# A nanobody against a DUF3024 domain

The site on this DUF3024 domain-containing protein from Desulfuromonadia poses a mixed chemical problem. Aliphatic side chains and a tryptophan lie among acidic and basic groups, so a binder must cover nonpolar surface while accommodating the charges around it.

Target sequence: MALPELVKRSVETKLQRYCEQKVPSDVPLRILYTLRGNSVTIIESRPHYCENDRWVEVPVAQFRFSPEQRLWSLYWADRNLRWHPYEGLDPDPKIETLLQEIDRDPTCIFWG

Starting nanobody: EVQLVESGGGLVQAGGSLRLSCVASGIDFPSILWAWYRQPPGNERDWVATIFGKRELYADSVKGRFTVSRDNAKNTLYLQMNSLEPEDTATYYCWDNNLKIWGQGTLVTVSS

Modelled complex:
């Protein structure tokens, strides 16, 4: 199911700003997002250890929107890339709340 | 009040080692992205190293010689500098990317 149009536009604006500001431009690491249906995936992209021209992308977090409840739920990926609900934060109407939680990473589950 | 205070700078001969510390005070939760920058005399501030969760990232000029680490219990960021060269002479600054604040700096002078 796709995001409602007004929600999609707001989310894309906020995510673009977040990704641009998350890592200083002089650091060789990027934070990206993808949007598929009702799901936003936060992705870490960095140069491959052995191949300077190759970048590796690793999913870090996923935000899932419920159009019925109008709430975002936060998910984390295990080592097998299976998504699990994040229990440290209840579903929230503002995507910014989820972005703040992954930035703080109080359980070290997103960035280690 | 939130402050970053660097220490451990000084005069060392080429080939020597120093360990810098940056203590954060007034913070409720450690930042996930901390960095070291340096400003050589008469030059602009250059990126040295970043710790981002479990990730350690280094400028090419310091790879293999410098190691960034942190101790969250002490709210302290470290920079272990080995095999120092005269070109490493600079004021070294701690940067907290989430709070967008700098420390006051600690001077490192590497003599020939």

All structures and binding outcomes here are computational estimates, and none has been measured. Numbering runs sequentially along each chain, without an antibody scheme. Each candidate makes two changes to the best design so far and is compared with it.

## The CDR loops and their target partners

The first candidate makes I32->L in CDR1 and K54->R in CDR2, and predicted affinity is essentially unchanged. Leucine rests against target W111 as isoleucine does. Arginine keeps the contact with target G112 and the hydrogen bond to W111, which joins two backbones and needs no particular side chain. The starting design stays.

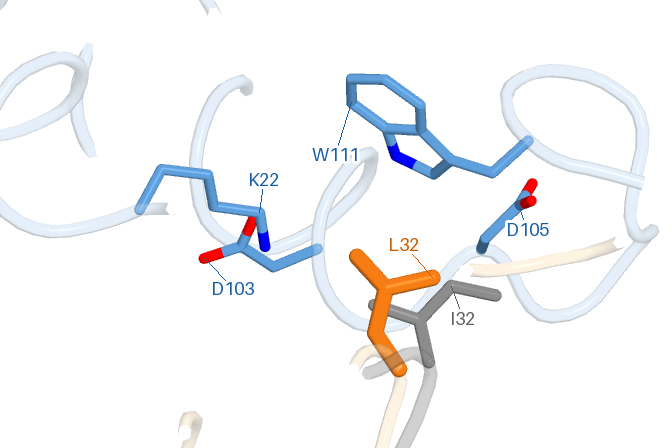
I32->L near target K22, D103, D105 and W111, with the old side chain gray, the new one orange and target residues blue. The close-ups each come from a single predicted structure, whose polar contacts are dashed; the text goes by what most predictions agree on, which may be fewer bonds.

F29->Q in CDR1 with N97->W in CDR3 is expected to reduce affinity. Glutamine adds a hydrogen bond to target R104. Asparagine 97 touches target P24 and bonds to the K22 backbone, whereas tryptophan spreads from Q21 to P24 and also bonds to the Q21 backbone. These richer contacts do not explain the loss, and neither change is kept.

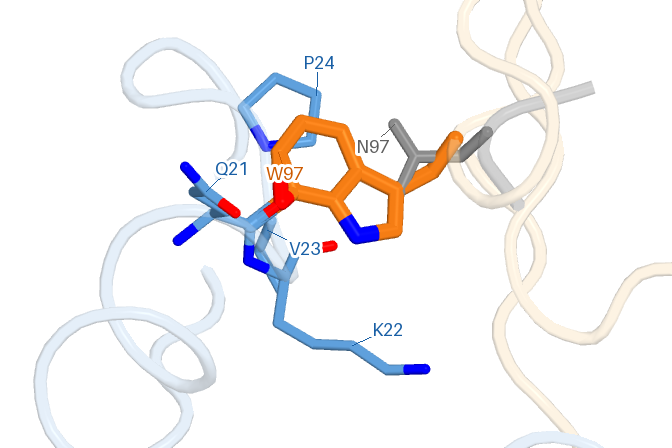
N97->W beside target Q21, K22, V23 and P24.

With F52->Y and L57->I, both in CDR2, the nanobody is expected to be a weaker binder. The original F52 lies against target K22, L29, I31 and W111, and L57 also touches L29. The variant cannot be placed reliably, so whether the added hydroxyl or the altered branching is responsible remains open.

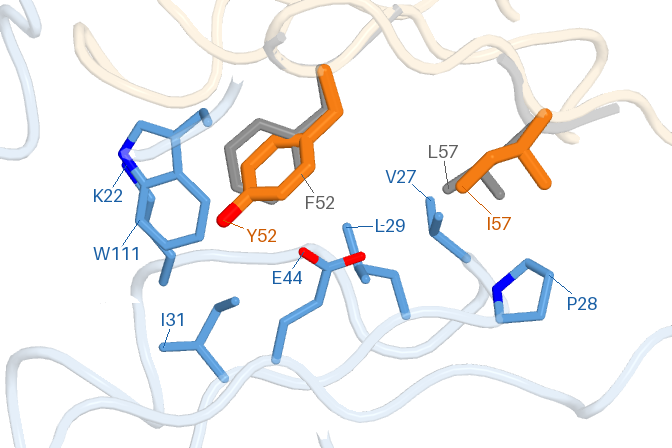
F52->Y and L57->I near target K22, L29, I31 and W111.

For L33->S in CDR1 with L57->M, the predicted effect is negative. The two leucines cover target V23 and L29, respectively. Serine offers little nonpolar surface and methionine is more flexible, either of which might loosen the fit, but the modelled placement is uncertain.

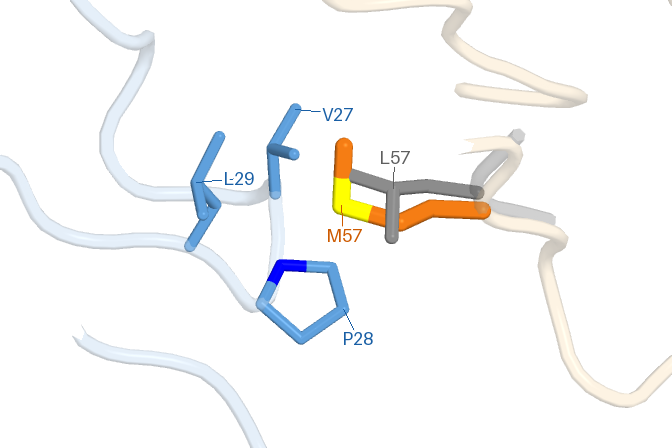
L57->M beside target V27, P28 and L29.

Pairing K54->R with N98->L in CDR3 makes binding less likely, by the model. This time arginine touches target G112 without the backbone bond to W111. Leucine loses asparagine's faint contact with target K22 and D103, while binder F29 leaves R104 and binder R55 stops resting on W111. Since K54->R is tolerated in the first candidate, suspicion falls on placing leucine near charged groups.

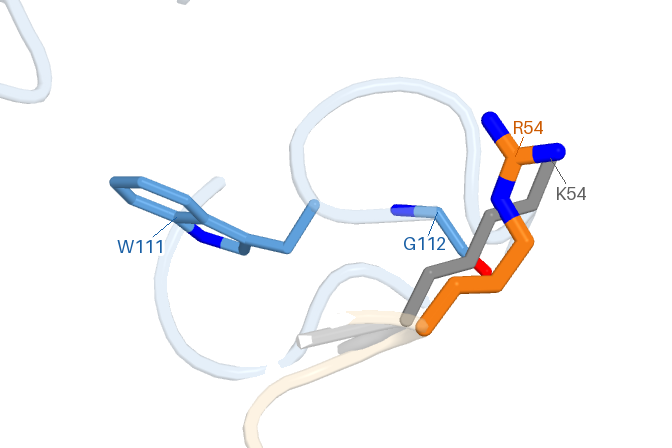
K54->R beside target W111 and G112.

N97->Q with N98->Q leaves expected affinity about level. Q97 still touches target P24, and its backbone partner shifts from K22 to Q21. Q98 only grazes target D103, and binder R55 again loses its packing against W111. Longer amides appear acceptable here, but the starting design remains the reference.

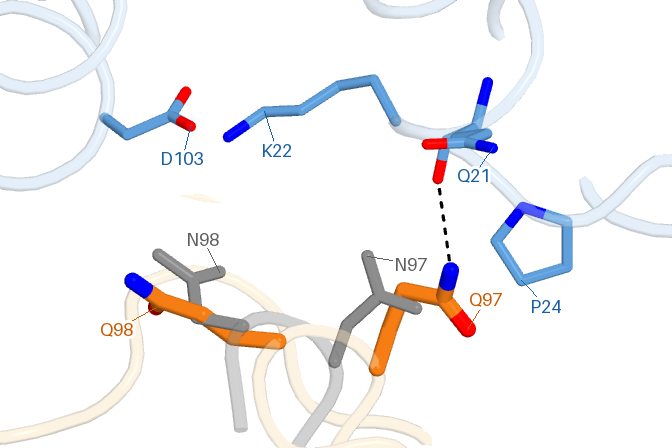
N97->Q and N98->Q near target Q21, K22, P24 and D103.

## CDR2 and the nonpolar patch

F52->S with its neighbor G53->R is expected to reduce affinity sharply. Serine removes the ring that spans target L29, I31 and W111. Arginine adds bulk where glycine just brushes target W111 and G112. Lost packing and crowding are both plausible, though no dependable complex emerges.

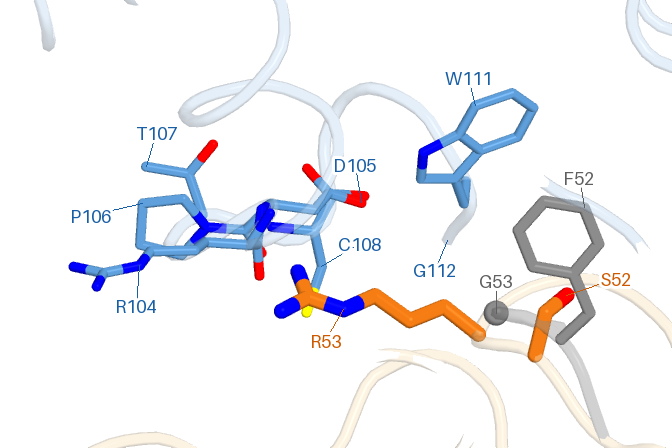
G53->R and F52->S, laid onto the earlier design's pose, near target R104, D105, W111 and G112.

The candidate carrying F52->G and the CDR3 change W95->Y is less likely to bind, by the model. W95 has only marginal contact with target P24, whereas glycine at 52 strips away a well-connected side chain. That makes the missing phenyl ring the likelier cause, although the variant's placement is unresolved.

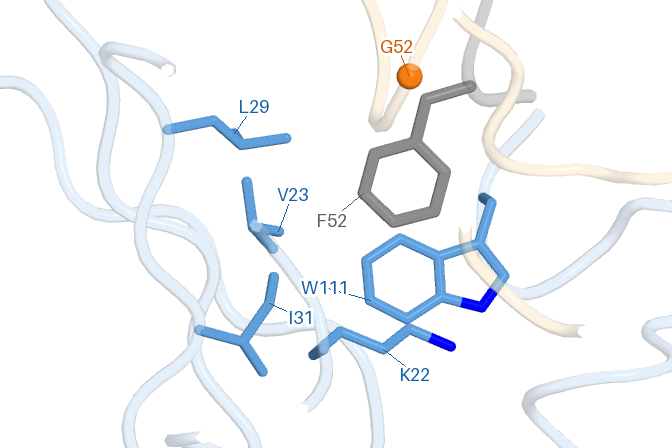
F52->G near target K22, V23, L29, I31 and W111.

Combining F52->Y with N97->L has a strongly negative predicted effect. Tyrosine brings a hydroxyl to a largely nonpolar contact, and leucine cannot supply asparagine's side-chain hydrogen bond to the target K22 backbone. Without a trustworthy pose, the two costs cannot be separated.

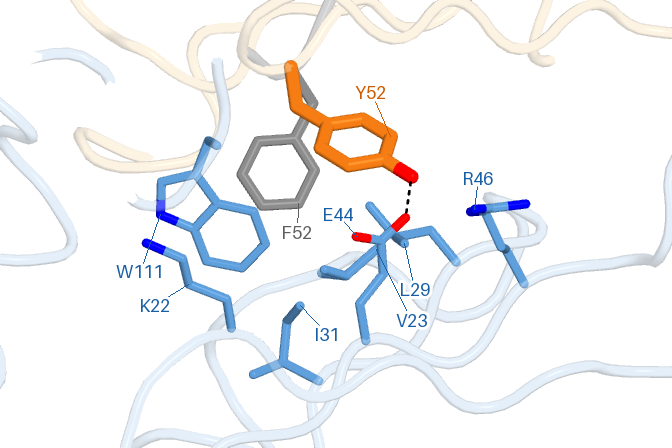
F52->Y among target L29, I31, E44, R46 and W111.

F29->I with the CDR2 change R55->Y is expected to give a much weaker binder. F29 lies against target R104, while R55 forms a salt bridge with target E44 and bonds to the W111 backbone. The new arrangement is uncertain, but neutral tyrosine cannot form that ion pair, which may account for much of the loss.

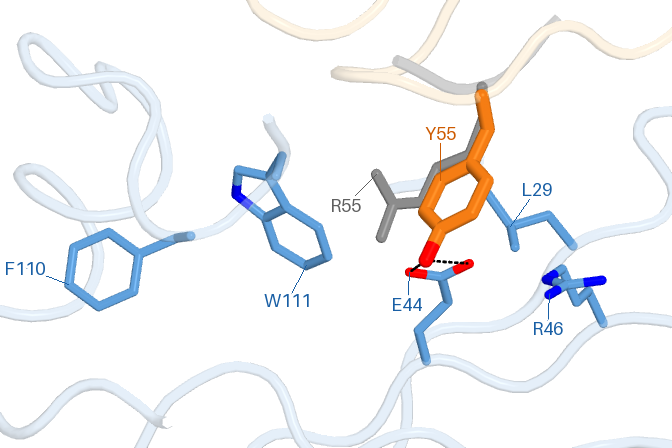
R55->Y near target E44, R46 and W111.

With L33->K and L57->Y, binding becomes far less likely, by the model. Lysine brings charge to the position facing target V23, and tyrosine puts a larger ring where leucine meets target L29. Either could disrupt nonpolar packing, though the model settles on no clear orientation. The starting design still stands.

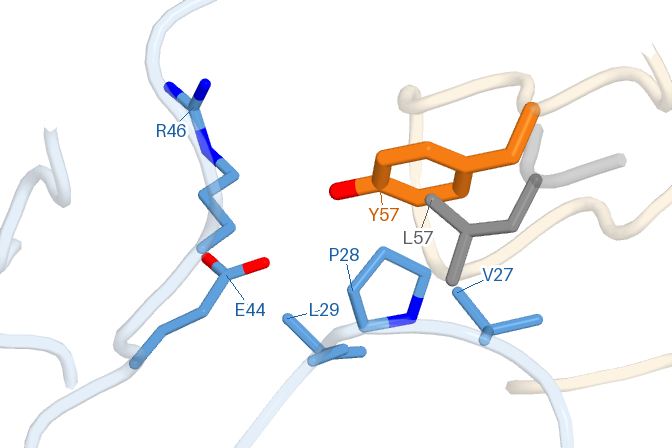
L57->Y near target V27, P28 and L29.

## The E44 strand and the P24 loop

R55->K together with N97->Y is expected to enhance affinity. Lysine keeps the salt bridge to target E44 and the bond to the W111 backbone, trading packing against E44 and W111 for contact with R46. Tyrosine gives up the bond to the target K22 backbone but covers V23 as well as P24, a nonpolar surface suited to a ring.

Elsewhere, binder I32, L33 and F52 gain contacts with target D105, W111 and V23, respectively, while framework W47 leaves target D26. Neither change can take sole credit, and both pass into the new best design so far.

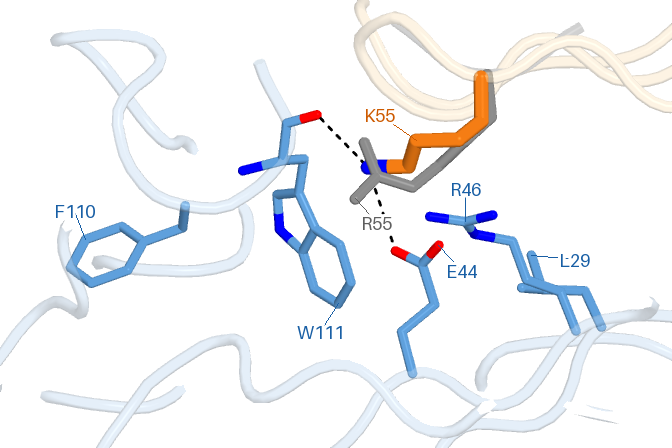
R55->K near target E44, R46 and W111.

On this background, F52->I with L57->Y is expected to cut affinity steeply. Both original residues touch target L29, and F52 also reaches K22, V23, I31 and W111. Isoleucine preserves hydrophobicity but lacks the flat ring, and tyrosine may be too bulky at 57. These are inferences, as the variant has no reliable placement.

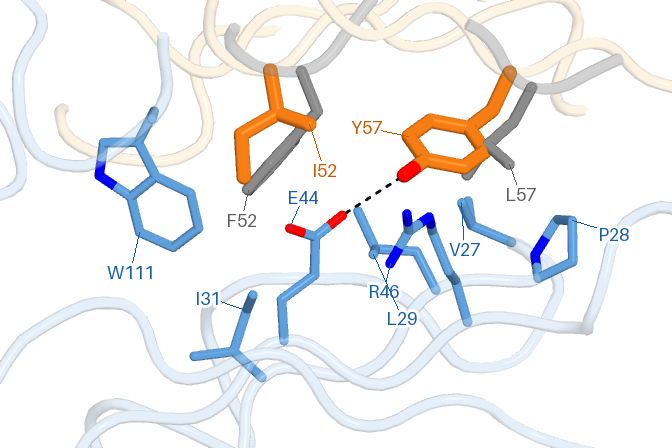
F52->I and L57->Y near target P28, L29, I31 and W111.

For K54->T with K55->R, the predicted effect is neutral. Threonine touches target G112 but loses the backbone bond to W111. Arginine retains the E44 salt bridge while bringing its charge close to target R46. Framework W47 regains target D26 as Y37 loses its hydrogen bond there. Either basic residue seems workable at 55, and neither change is adopted.

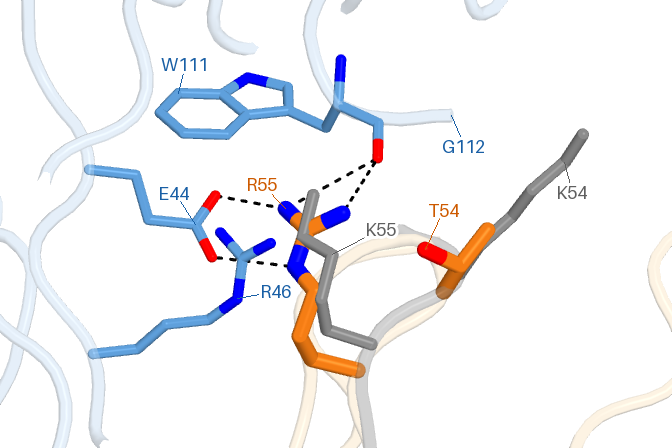
K55->R and K54->T near target E44, R46, W111 and G112.

F29->L with Y97->F is expected to bind about as well as the best design so far. Leucine keeps target R104 and adds P106, while phenylalanine keeps P24 but releases V23. Binder L57 shifts from target L29 to P28, and binder R70 loses a bond to the G112 backbone. The tyrosine hydroxyl appears dispensable, though F29 and Y97 stay.

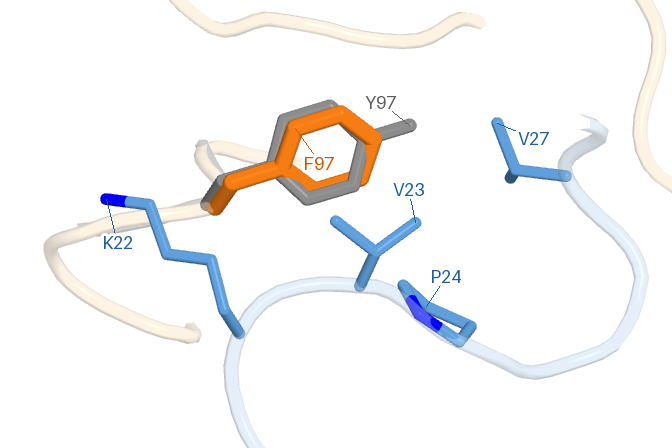
Y97->F near target K22, V23, P24 and V27.

## The surface around W111

I32->L with F52->H makes the nanobody much less likely to bind, by the model. I32 touches target D105 and W111, and leucine is tolerated there in the first candidate. This points toward histidine, a smaller and more polar ring for the patch around target L29 and I31, although no credible pose confirms it.

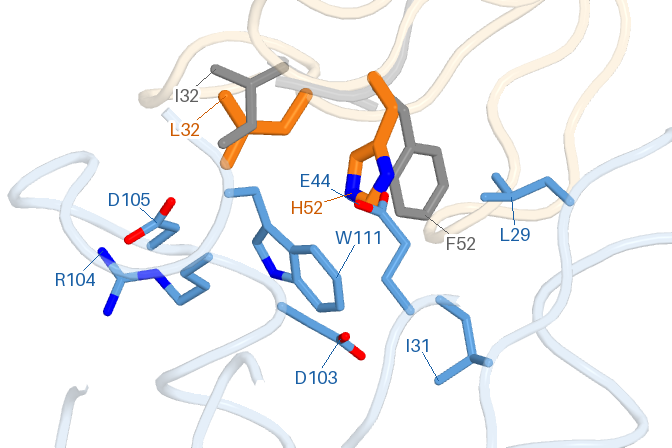
F52->H and I32->L near target L29, I31, D105 and W111.

The CDR2 pair T50->S and F52->Y is expected to lower affinity. Serine, like threonine, only skims target V27. Tyrosine keeps L29 and W111 and forms hydrogen bonds with target E44 and R46, but loses K22, V23 and I31. Binder L33 also leaves W111, and R70 loses its G112 bond. The new polar contacts apparently do not repay what is given up.

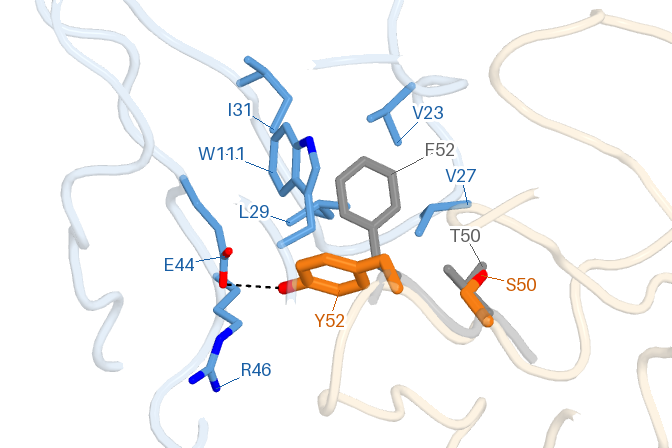
F52->Y and T50->S near target V23, V27, L29, E44 and R46.

With L33->F and K54->S, the candidate is expected to be a much stronger binder. Where leucine touches only target W111, phenylalanine reaches K22, V23, L29 and W111. Serine preserves the backbone bond to W111 and the contact with G112. Binder F52 gives up K22 and V23 and gains E44, while I32 leaves W111.

The new ring seems to tie the nonpolar patch together, making it the likelier contributor, though it is not tested alone. Both changes enter the best design so far.

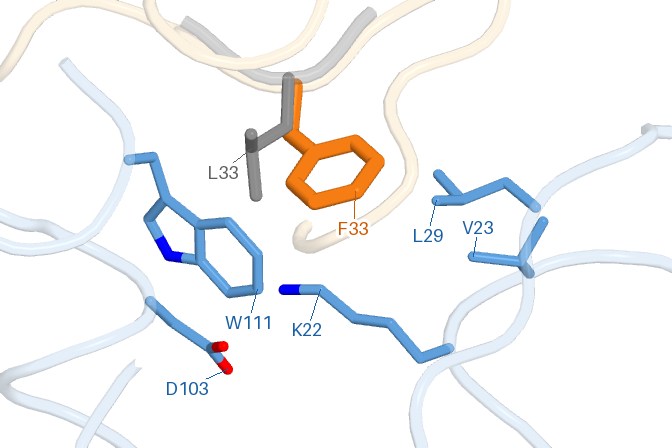
L33->F among target K22, V23, L29, D103 and W111.

G53->P with the CDR3 change K100->H has a large negative predicted effect. Glycine sits close to target W111 and G112, and proline could distort the turn that presents the binder's S54 backbone. Histidine replaces a lysine resting against target Q21. The complex is too uncertain to apportion the loss, and both changes are dropped.

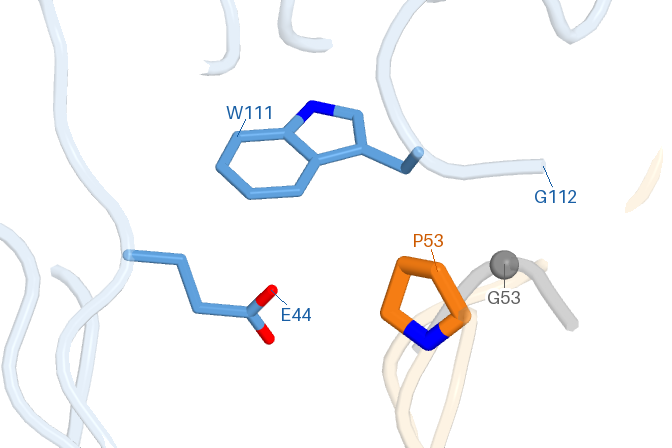
G53->P near target E44, W111 and G112.

## What the target asks of a binder

The best design overall carries L33->F, K54->S, R55->K and N97->Y. It has a confidently modelled interface and is expected to be a much stronger binder than the starting nanobody.

Final sequence: EVQLVESGGGLVQAGGSLRLSCVASGIDFPSIFWAWYRQPPGNERDWVATIFGSKELYADSVKGRFTVSRDNAKNTLYLQMNSLEPEDTATYYCWDYNLKIWGQGTLVTVSS

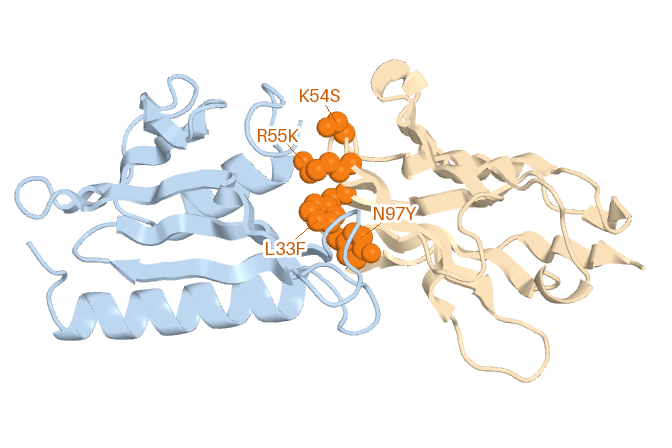
The final complex, with the target pale blue, the binder pale orange and side chains that differ from the start as orange spheres.

The predictions favor nonpolar cover over target V23, L29 and W111, supplied by phenylalanines at binder positions 33 and 52 and leucine at 57. Every candidate replacing F52 or L57 fares worse, though always alongside a second change. Tyrosine or phenylalanine at 97 suits target P24, while framework W47 covers V27 and P28 and Y37 bonds to D26.

At the polar rim, they favor lysine or arginine at binder position 55 for target E44, and an amide at 98 near K22 and D103. Position 54 accepts several side chains, with serine in the best design and its backbone bonded to target W111. The predictions argue for keeping glycine at 53 and against small polar or charged residues at 33, tyrosine at 55 or 57, and trading the nonpolar contacts of F52 for extra hydrogen bonds.